The binder, a nanobody, covers a patch of bacterial arsenate reductase where helices present nonpolar side chains beside several acidic ones, with a loop running along the edge.

Target sequence: MTLYGLPTCSLCAAALKAFAAADIAVTFRDIRADPLTAEEWAPLIHEFGSTLIDRKSPAYRSLSAFLRESDTDAQLLANPVLMARPVITDGTRFTLGWDAPQQAAWGL

Starting nanobody: EVQLVESGGGLVQAGESLRLSCAASGSVLSKYLVGWYRQPPGKQREGVAAISVSNSAVYAESVKGRFAISKANAKNTVYLQMNSLRPEDTAVYYCKVWSGKRDYWGQGTQVTVSS

In silico complex, binder last:
């Protein structure tokens, strides 16, 4: 099971703490320090589509106008910090965010 | 490490066409977003075109319909076909790769469009 996010993301930190408290093993993937390849992005983009882009983030406001017109894969390859967080998957189940439904999906 | 080498620049008349090439080291084009920027005389560097691994392309508004980006993954080469060239297209053109950790740039190739 992998959690994609940033160490500075409060929701990512909350999710990691909840998994640790429940004794559930999860691998943290820091998407800035260890960027995803196009092959790794593909299943996430397939599951979430354009909702994978956090359009309210500072990273999105900093994105050049020309790249804002590009598709989700181009935007994430240009700047992985655009990814809405956390994304959690065991390879079959995928969740985005850390509200009650996502917590329940992982038995929390 | 990524190395990028642009070629194909030169002096052309307005209305003519020119094709730029960017040869990349390694298997860059199957992994990363690649594109073209330009720096007109006395101006800041600006985005021109980019193409994703899925071959989805995006263009600056000023070049839409006139420029076409493409790539040949087997040759590790990205191309910029520039048609209907105008004097305002005069610039140094740079190939760029977004690797996620850092950006890589070529040395640039000069394109000059005379009226």
């Amino acid at each position: 099971m992998t959690l994609y996010g940033l160490p500075t993301c409060s929701l990512c930190a909350a999710a990691l703490k909840a998994f640790a408290a429940a004794d559930i093993a999860v691998t943290f993937r820091d998407i800035r320090a260890d960027p995803l390849t196009a092959e790794e992005w593909a299943p996430l983009i397939h599951e979430f589509g354009s909702t994978l882009i956090d359009r309210k983030s500072p990273a999105y406001r900093s994105l050049s106008a020309f790249l804002r017109e590009s598709d989700t894969d181009a935007q994430l390859l240009a700047n992985p910090v655009l990814m809405a967080r956390p994304v959690i998957t065991d390879g079959t189940r995928f969740t985005l965010g850390w509200d009650a439904p996502q917590q329940a999906a992982w038995g929390l | 490490e990524v190395q990028l080498v642009e070629s194909g620049g030169g002096l052309v008349q307005a209305g003519e066409s020119l094709r730029l090439s960017c040869a990349a080291s390694g298997s860059v084009l199957s992994k990363y977003l690649v594109g073209w920027y330009r720096q007109p005389p006395g101006k800041q560097r600006e985005g021109v075109a980019a193409i994703s691994v899925s071959n989805s392309a995006v263009y600056a508004e000023s070049v839409k319909g006139r420029f076409a980006i493409s790539k040949a993954n087997a040759k590790n080469t990205v191309y910029l076909q520039m048609n209907s060239l105008r004097p305002e297209d005069t610039a140094v053109y740079y190939c760029k790769v977004w690797s996620g950790k850092r950006d890589y740039w070529g040395q640039g190739t000069q394109v000059t469009v005379s009226s």

Numbering is sequential along each chain and follows no antibody scheme. At the start, the nanobody's CDR1 touches target A74 and A78, CDR2 meets target A38 and the stretch from F66 to A74, and CDR3 reaches target P35, L67 and A78. Framework residue Y37 rests against target F66. All structures and outcomes here come from comparing computed models, and none is measured.

## Design 1: V53I

Binder V53, in CDR2, touches target A38, and this swap adds a carbon to it. In predicted binding, V53I versus the starting design goes to the start. I53 still meets A38, but binder S52 loses its packing against target A74, perhaps because the larger neighbor nudges the loop.

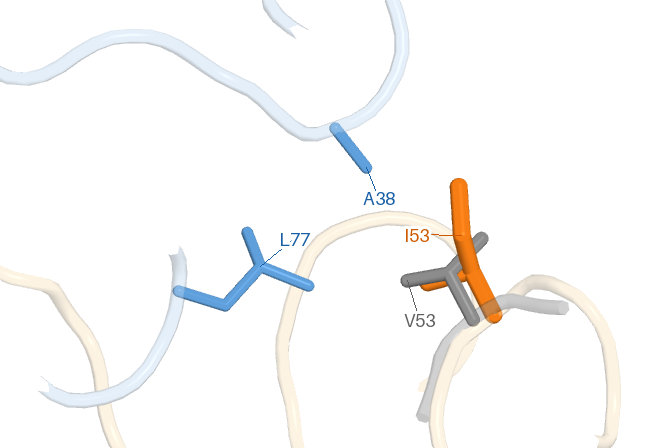
V53I beside target A38 and L77, with the old side chain gray, the new one orange and target residues blue. Here and below, any dashes link polar atoms that lie close in one sampled model; only those that persist from model to model count as bonds in the text.

## Design 2: L29V/S99T

Binder L29, in CDR1, has no consistent target contact, while S99, in CDR3, grazes target P35. The double mutant is classed as neutral for predicted affinity, so the start remains the current lead. V29 still makes no lasting contact and T99 still only brushes P35, which fits the tie.

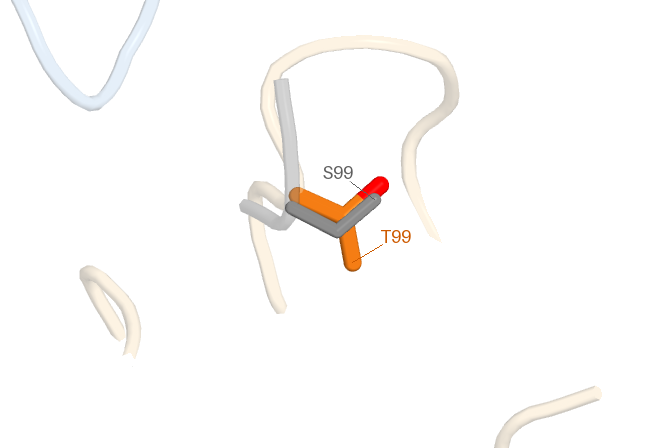
S99T, with no target residue near enough to draw.

## Design 3: V53P/S99T

The S99T swap near target P35 returns, paired with proline in place of binder V53, which touches target A38. V53P/S99T is predicted to benefit binding and becomes the current lead. P53 keeps A38 and adds target L77, while T99 gains nothing. Proline restricts the backbone and may settle the loop against this nonpolar spot, although neither swap is tested alone.

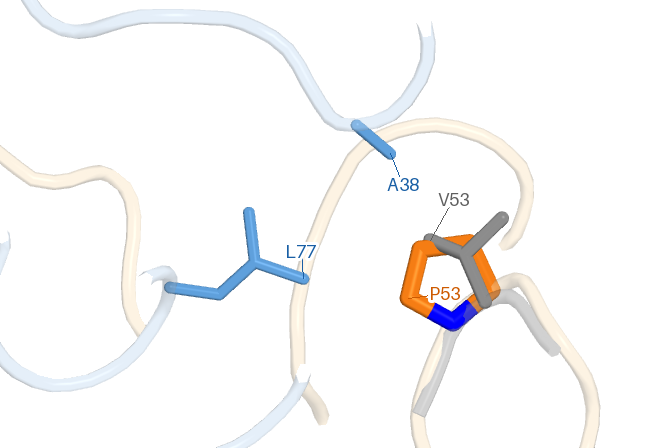
V53P with target A38 and L77.

## Design 4: A50M/Y59L

In CDR2, binder A50 sits against target F66, which binder Y59 only skims. In the A50M/Y59L variant, modelled recognition of the target is far poorer. M50 reaches target F66, L67 and S70, and L59 stays marginal, but binder V58 loses target E69. Methionine may overfill a space suited to alanine, though the lost tyrosine could also matter. Touching more of the target need not mean fitting it better.

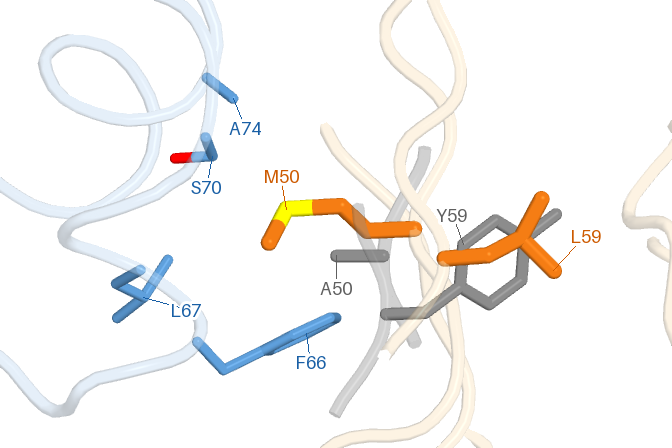
A50M/Y59L with target F66, L67, S70 and A74.

## Design 5: L33T

Binder L33, in CDR1, lies across target A74 and A78. With threonine there, the nanobody is expected to bind much more loosely than the current lead. T33 keeps A74 but loses A78, and a new backbone hydrogen bond between binder G100 and target L77 does not compensate. Threonine is shorter and more polar than leucine, so it probably covers these helical alanines poorly.

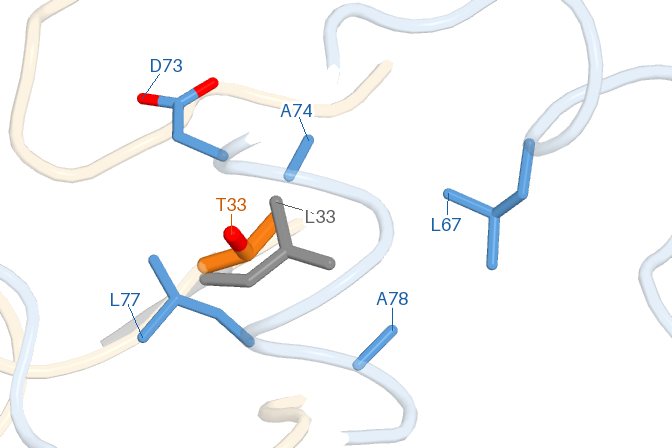
L33T among target L67, D73, A74, L77 and A78.

## Design 6: S56Y

Binder S56, in CDR2, hydrogen-bonds to target D71. Under S56Y, computed binding is far worse. Y56 leans on target S70 and D71 without that bond, and binder S52 loses its hydrogen bond to target D73. Target E69 gains a salt bridge with binder K64 but also comes near the like-charged binder E61. The ring likely disrupts the close fit between small hydroxyl side chains and the aspartates.

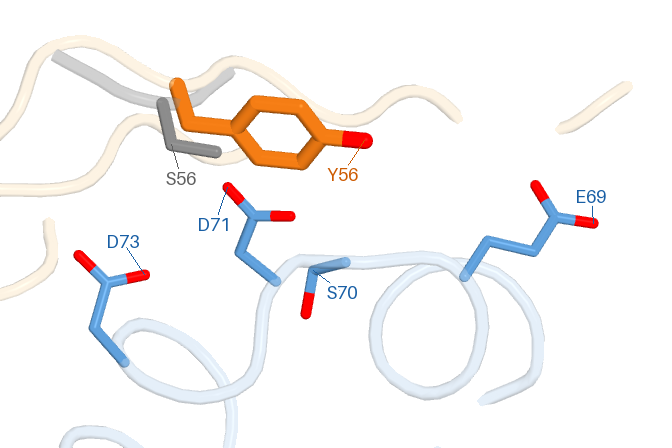
S56Y with target E69, S70, D71 and D73.

## Design 7: S52W/G100F

Binder S52 hydrogen-bonds to target D73, and G100, in CDR3, lightly touches target R32, P35 and L77. Set against S52W/G100F, the current lead has a large advantage in predicted binding. The variant cannot be placed reliably on the target, so its contacts are unknown. Tryptophan removes the bonding hydroxyl and phenylalanine limits a flexible glycine position, and either could be responsible.

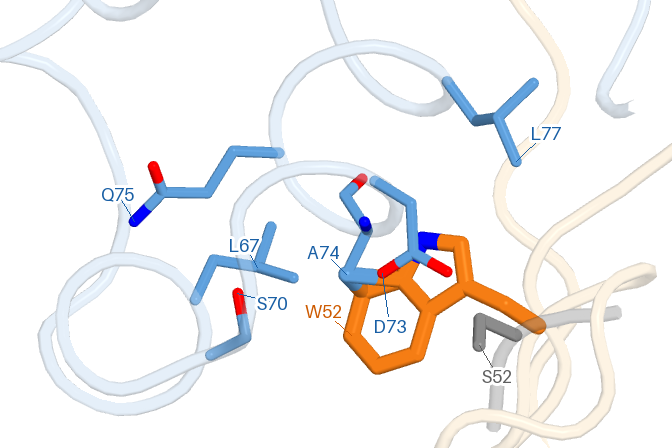
S52W with nearby target residues, including S70, D73, A74 and L77.

## Design 8: P53W

Binder P53 rests on target A38 and L77. Its swap to tryptophan is classed as reducing predicted affinity. W53 keeps both partners and adds target A42 and D73, while binder L33 gains L77. These added contacts do not explain the decline, though accommodating so large a ring may strain the loop.

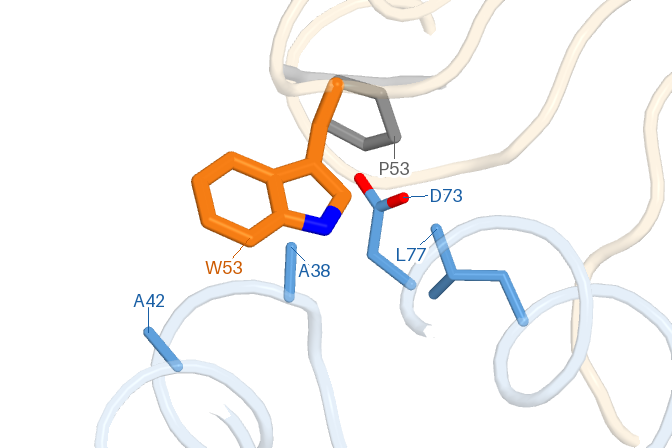
P53W with target A38, A42, D73 and L77.

## Design 9: S30A/G100A

Binder S30, in CDR1, has no lasting target contact, and G100 skims target R32, P35 and L77. Applied to the current lead, S30A/G100A is predicted to be neutral for binding and is not kept. A30 also lacks a partner, while A100 settles against target P35 and P80. There seems to be room for a methyl group here, without evident gain.

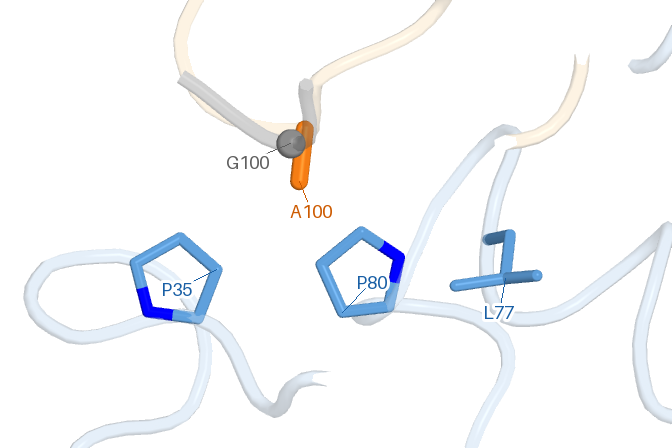
G100A with target P35, L77 and P80.

## Design 10: L33Y/S56T

Binder L33 covers target A74 and A78, and binder S56 hydrogen-bonds to target D71. In the L33Y/S56T variant, predicted recognition is much poorer, and no dependable binding arrangement emerges. Tyrosine may be too large for the alanine patch, or threonine's methyl may hinder the hydrogen bond, but the pair cannot separate these possibilities.

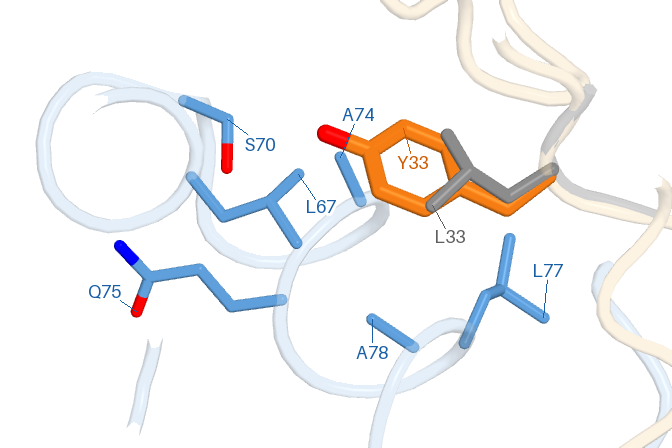
L33Y, with the variant laid onto the earlier design's pose, near target residues including A74, L77 and A78.

## Design 11: V58F/K101N

Binder V58, in CDR2, contacts target F66, E69 and S70, while K101, in CDR3, lies against target P35. With V58F/K101N, the nanobody is expected to bind about as well as the current lead, which stays. F58 keeps F66 and S70 and trades E69 for target L67 and A74, and N101 still meets P35. Both swaps may be tolerated, or their effects may cancel.

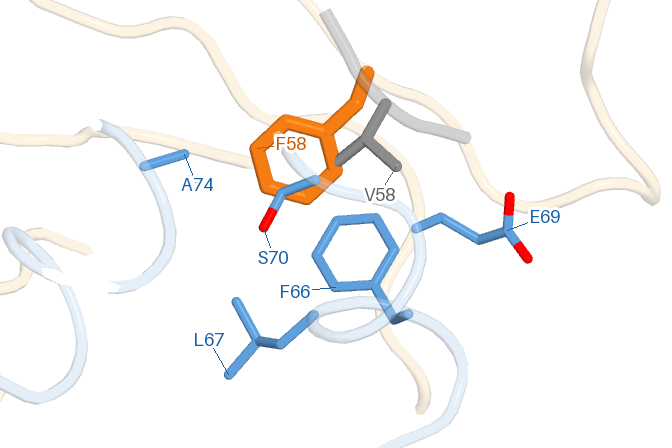
V58F with target F66, L67, E69, S70 and A74.

## Design 12: L29V

Binder L29, which has no regular partner on the target, is now shortened to valine by itself. Under L29V, modelled binding is better, and this design becomes the current lead. V29 has no regular partner either, so contacts do not explain the gain. An effect on the shape of CDR1 is possible, but the tie in design 2 suggests that it would depend on the surrounding sequence.

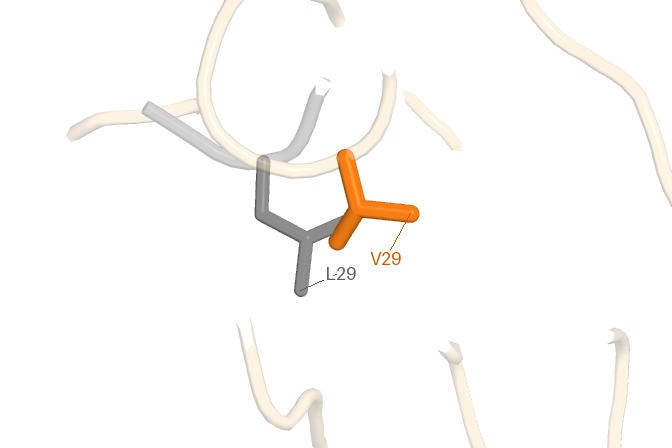
L29V, with no target residue close enough to appear.

## Design 13: P53G/A57I

Binder P53 touches target A38 and L77, while A57, also in CDR2, makes no stable target contact. Between P53G/A57I and the current lead, predicted binding favors the variant, and both swaps are carried forward.

G53 only brushes A38 and L77, and I57 finds no steady partner, but the interface changes around them. Binder K31 and Y32 now lie against target T37, and K31 forms a backbone-to-backbone hydrogen bond with target A38. Hydrogen bonds from binder Y37, S54 and S56 to target S64, D73 and D71, respectively, are lost; S56 now touches D71 and bonds to D73. Removing the proline ring may let CDR1 approach, although I57 could contribute indirectly.

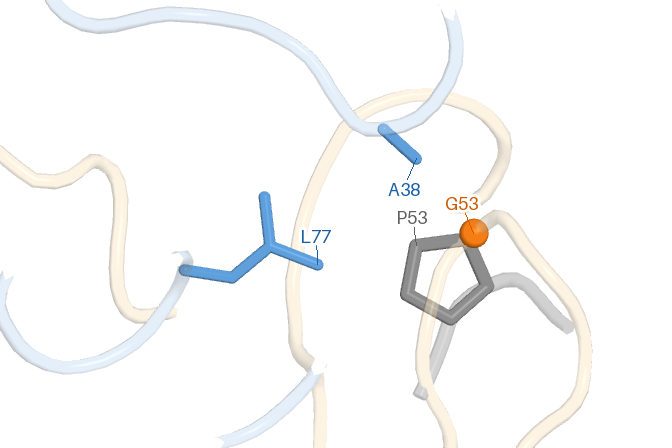
P53G with target A38 and L77.

## Design 14: V58F/K101Y

Binder V58 still contacts target F66, E69 and S70, and binder K101 contacts target P35. The V58F/K101Y mutant is classed as lowering computed affinity. F58 has the same partners as in design 11 and Y101 keeps P35, but binder S56 loses its packing with target D71, as does binder W98 with target L67. Since V58F was earlier part of a tie, the cost may come from Y101 or from phenylalanine in the altered interface.

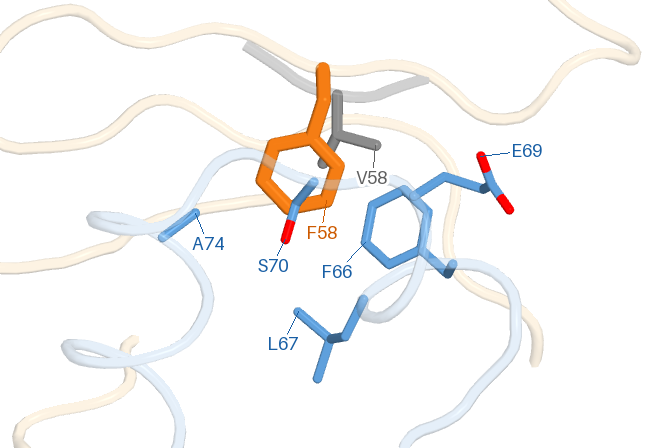
V58F among target F66, L67, E69, S70 and A74.

## Design 15: S52F/Y59F

Binder S52 hydrogen-bonds to target D73, and binder Y59 grazes target F66. S52F/Y59F is predicted to be strongly detrimental to binding, and the variant has no trustworthy placement. As in design 7, an aromatic ring replaces the serine that bonds to D73. That makes position 52 a plausible cause, but both designs carry a second swap.

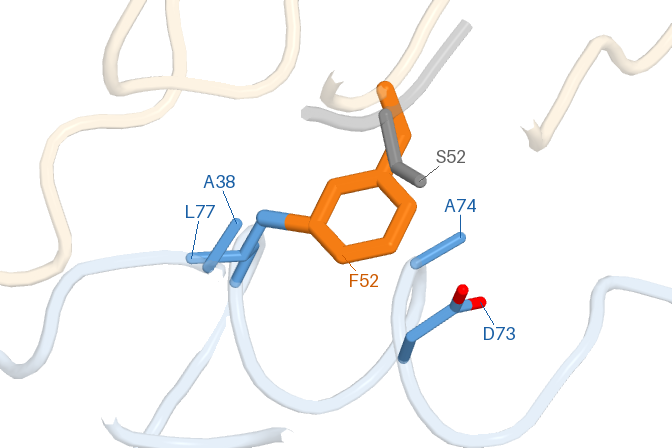
S52F with target A38, D73, A74 and L77.

## Design 16: Y32L/S56I

Binder Y32, in CDR1, rests on target T37, while binder S56 touches target D71 and hydrogen-bonds to D73. In the Y32L/S56I variant, computed recognition is far poorer. L32 lets go of the target, I56 meets D73 without a hydrogen bond, and binder V58 loses target E69. A nonpolar side chain beside a carboxylate is probably costly, and losing the T37 contact may add to that.

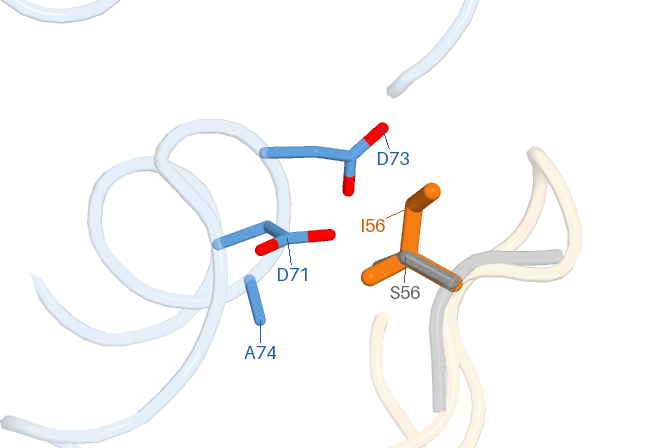
S56I with target D71, D73 and A74.

## Design 17: L33W/A50L

Binder L33 now spans target A74, L77 and A78, and binder A50 abuts target F66. With L33W/A50L, the nanobody is expected to bind far more loosely than the current lead. Its position on the target is too uncertain to assign contacts. Both swaps add bulk where the proteins already meet, so crowding at either site is a reasonable guess.

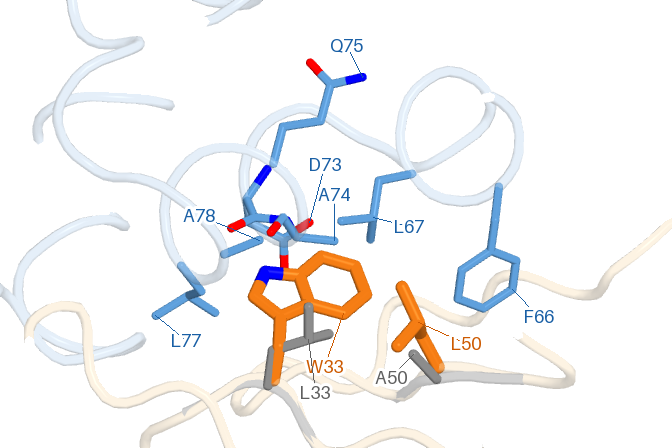
L33W/A50L, with the variant laid onto the earlier design's pose, near target residues including F66, A74, L77 and A78.

## Design 18: Y32N/G53R

Binder Y32 lies against target T37, and binder G53 skims target A38 and L77. Under Y32N/G53R, predicted binding is much worse. The nanobody shifts, N32 has no steady contact, and R53 hydrogen-bonds to the backbone of A38. Binder K31 loses both T37 and A38, and binder L33 loses target A78. Binder W98 gains L77, while binder K101 forms a salt bridge with target D34 but approaches the like-charged target R29. Arginine may displace CDR1, or asparagine may fail to hold it in place.

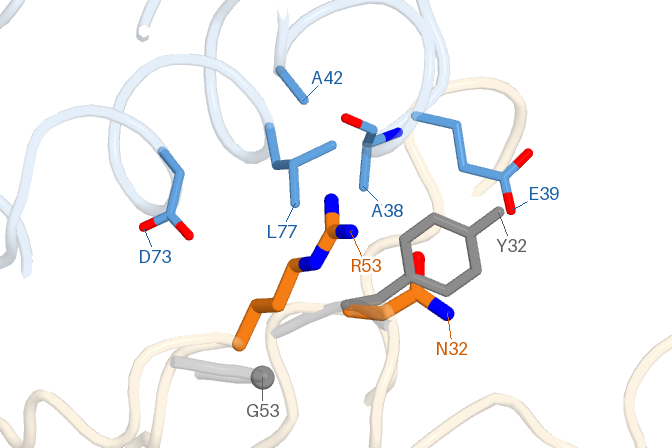
G53R/Y32N, with the old binder laid onto the new pose, beside target A38, E39, A42, D73 and L77.

## The resulting nanobody

The best overall is design 13, which carries L29V/P53G/A57I/S99T. Its predicted binding is far better than the start's, and its interface is modelled with confidence.

Final sequence: EVQLVESGGGLVQAGESLRLSCAASGSVVSKYLVGWYRQPPGKQREGVAAISGSNSIVYAESVKGRFAISKANAKNTVYLQMNSLRPEDTAVYYCKVWTGKRDYWGQGTQVTVSS

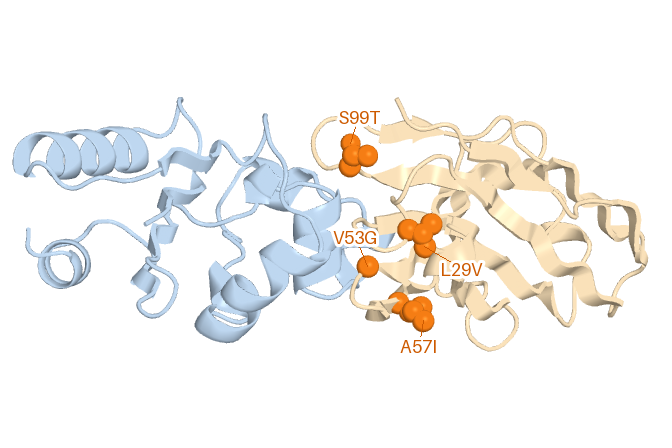
The whole final complex, with the target pale blue, the binder pale orange and side chains that differ from the start as orange spheres.

## What the target asks of a binder

The predictions favor closely fitted nonpolar side chains over the target's helical surface. Binder L33 covers target A74, L77 and A78, binder Y37, A50 and V58 gather around target F66, and binder W98 meets target L67 and A78. Leucine is preferred to threonine at binder position 33, and every design that enlarges 33 or 50 fares far worse, though always with a second swap present.

Beside target D71 and D73, the predictions favor small hydrogen-bonding side chains, namely binder S52 and S56. Aromatic or purely nonpolar replacements are best avoided there. Near target T37 and A38, the favored arrangement has glycine at binder position 53, introduced together with I57, plus packing by binder K31 and Y32 and a backbone hydrogen bond from K31. Designs with isoleucine, tryptophan or arginine at 53 all lose ground, as do both that replace Y32.

The edge near target P35 appears to accept alanine at binder position 100 or asparagine at 101, and binder V29 shows that a position without steady contact can still matter. Across this surface, the predictions favor preserving fit and hydrogen bonding to target D73 over adding bulk to gain contacts.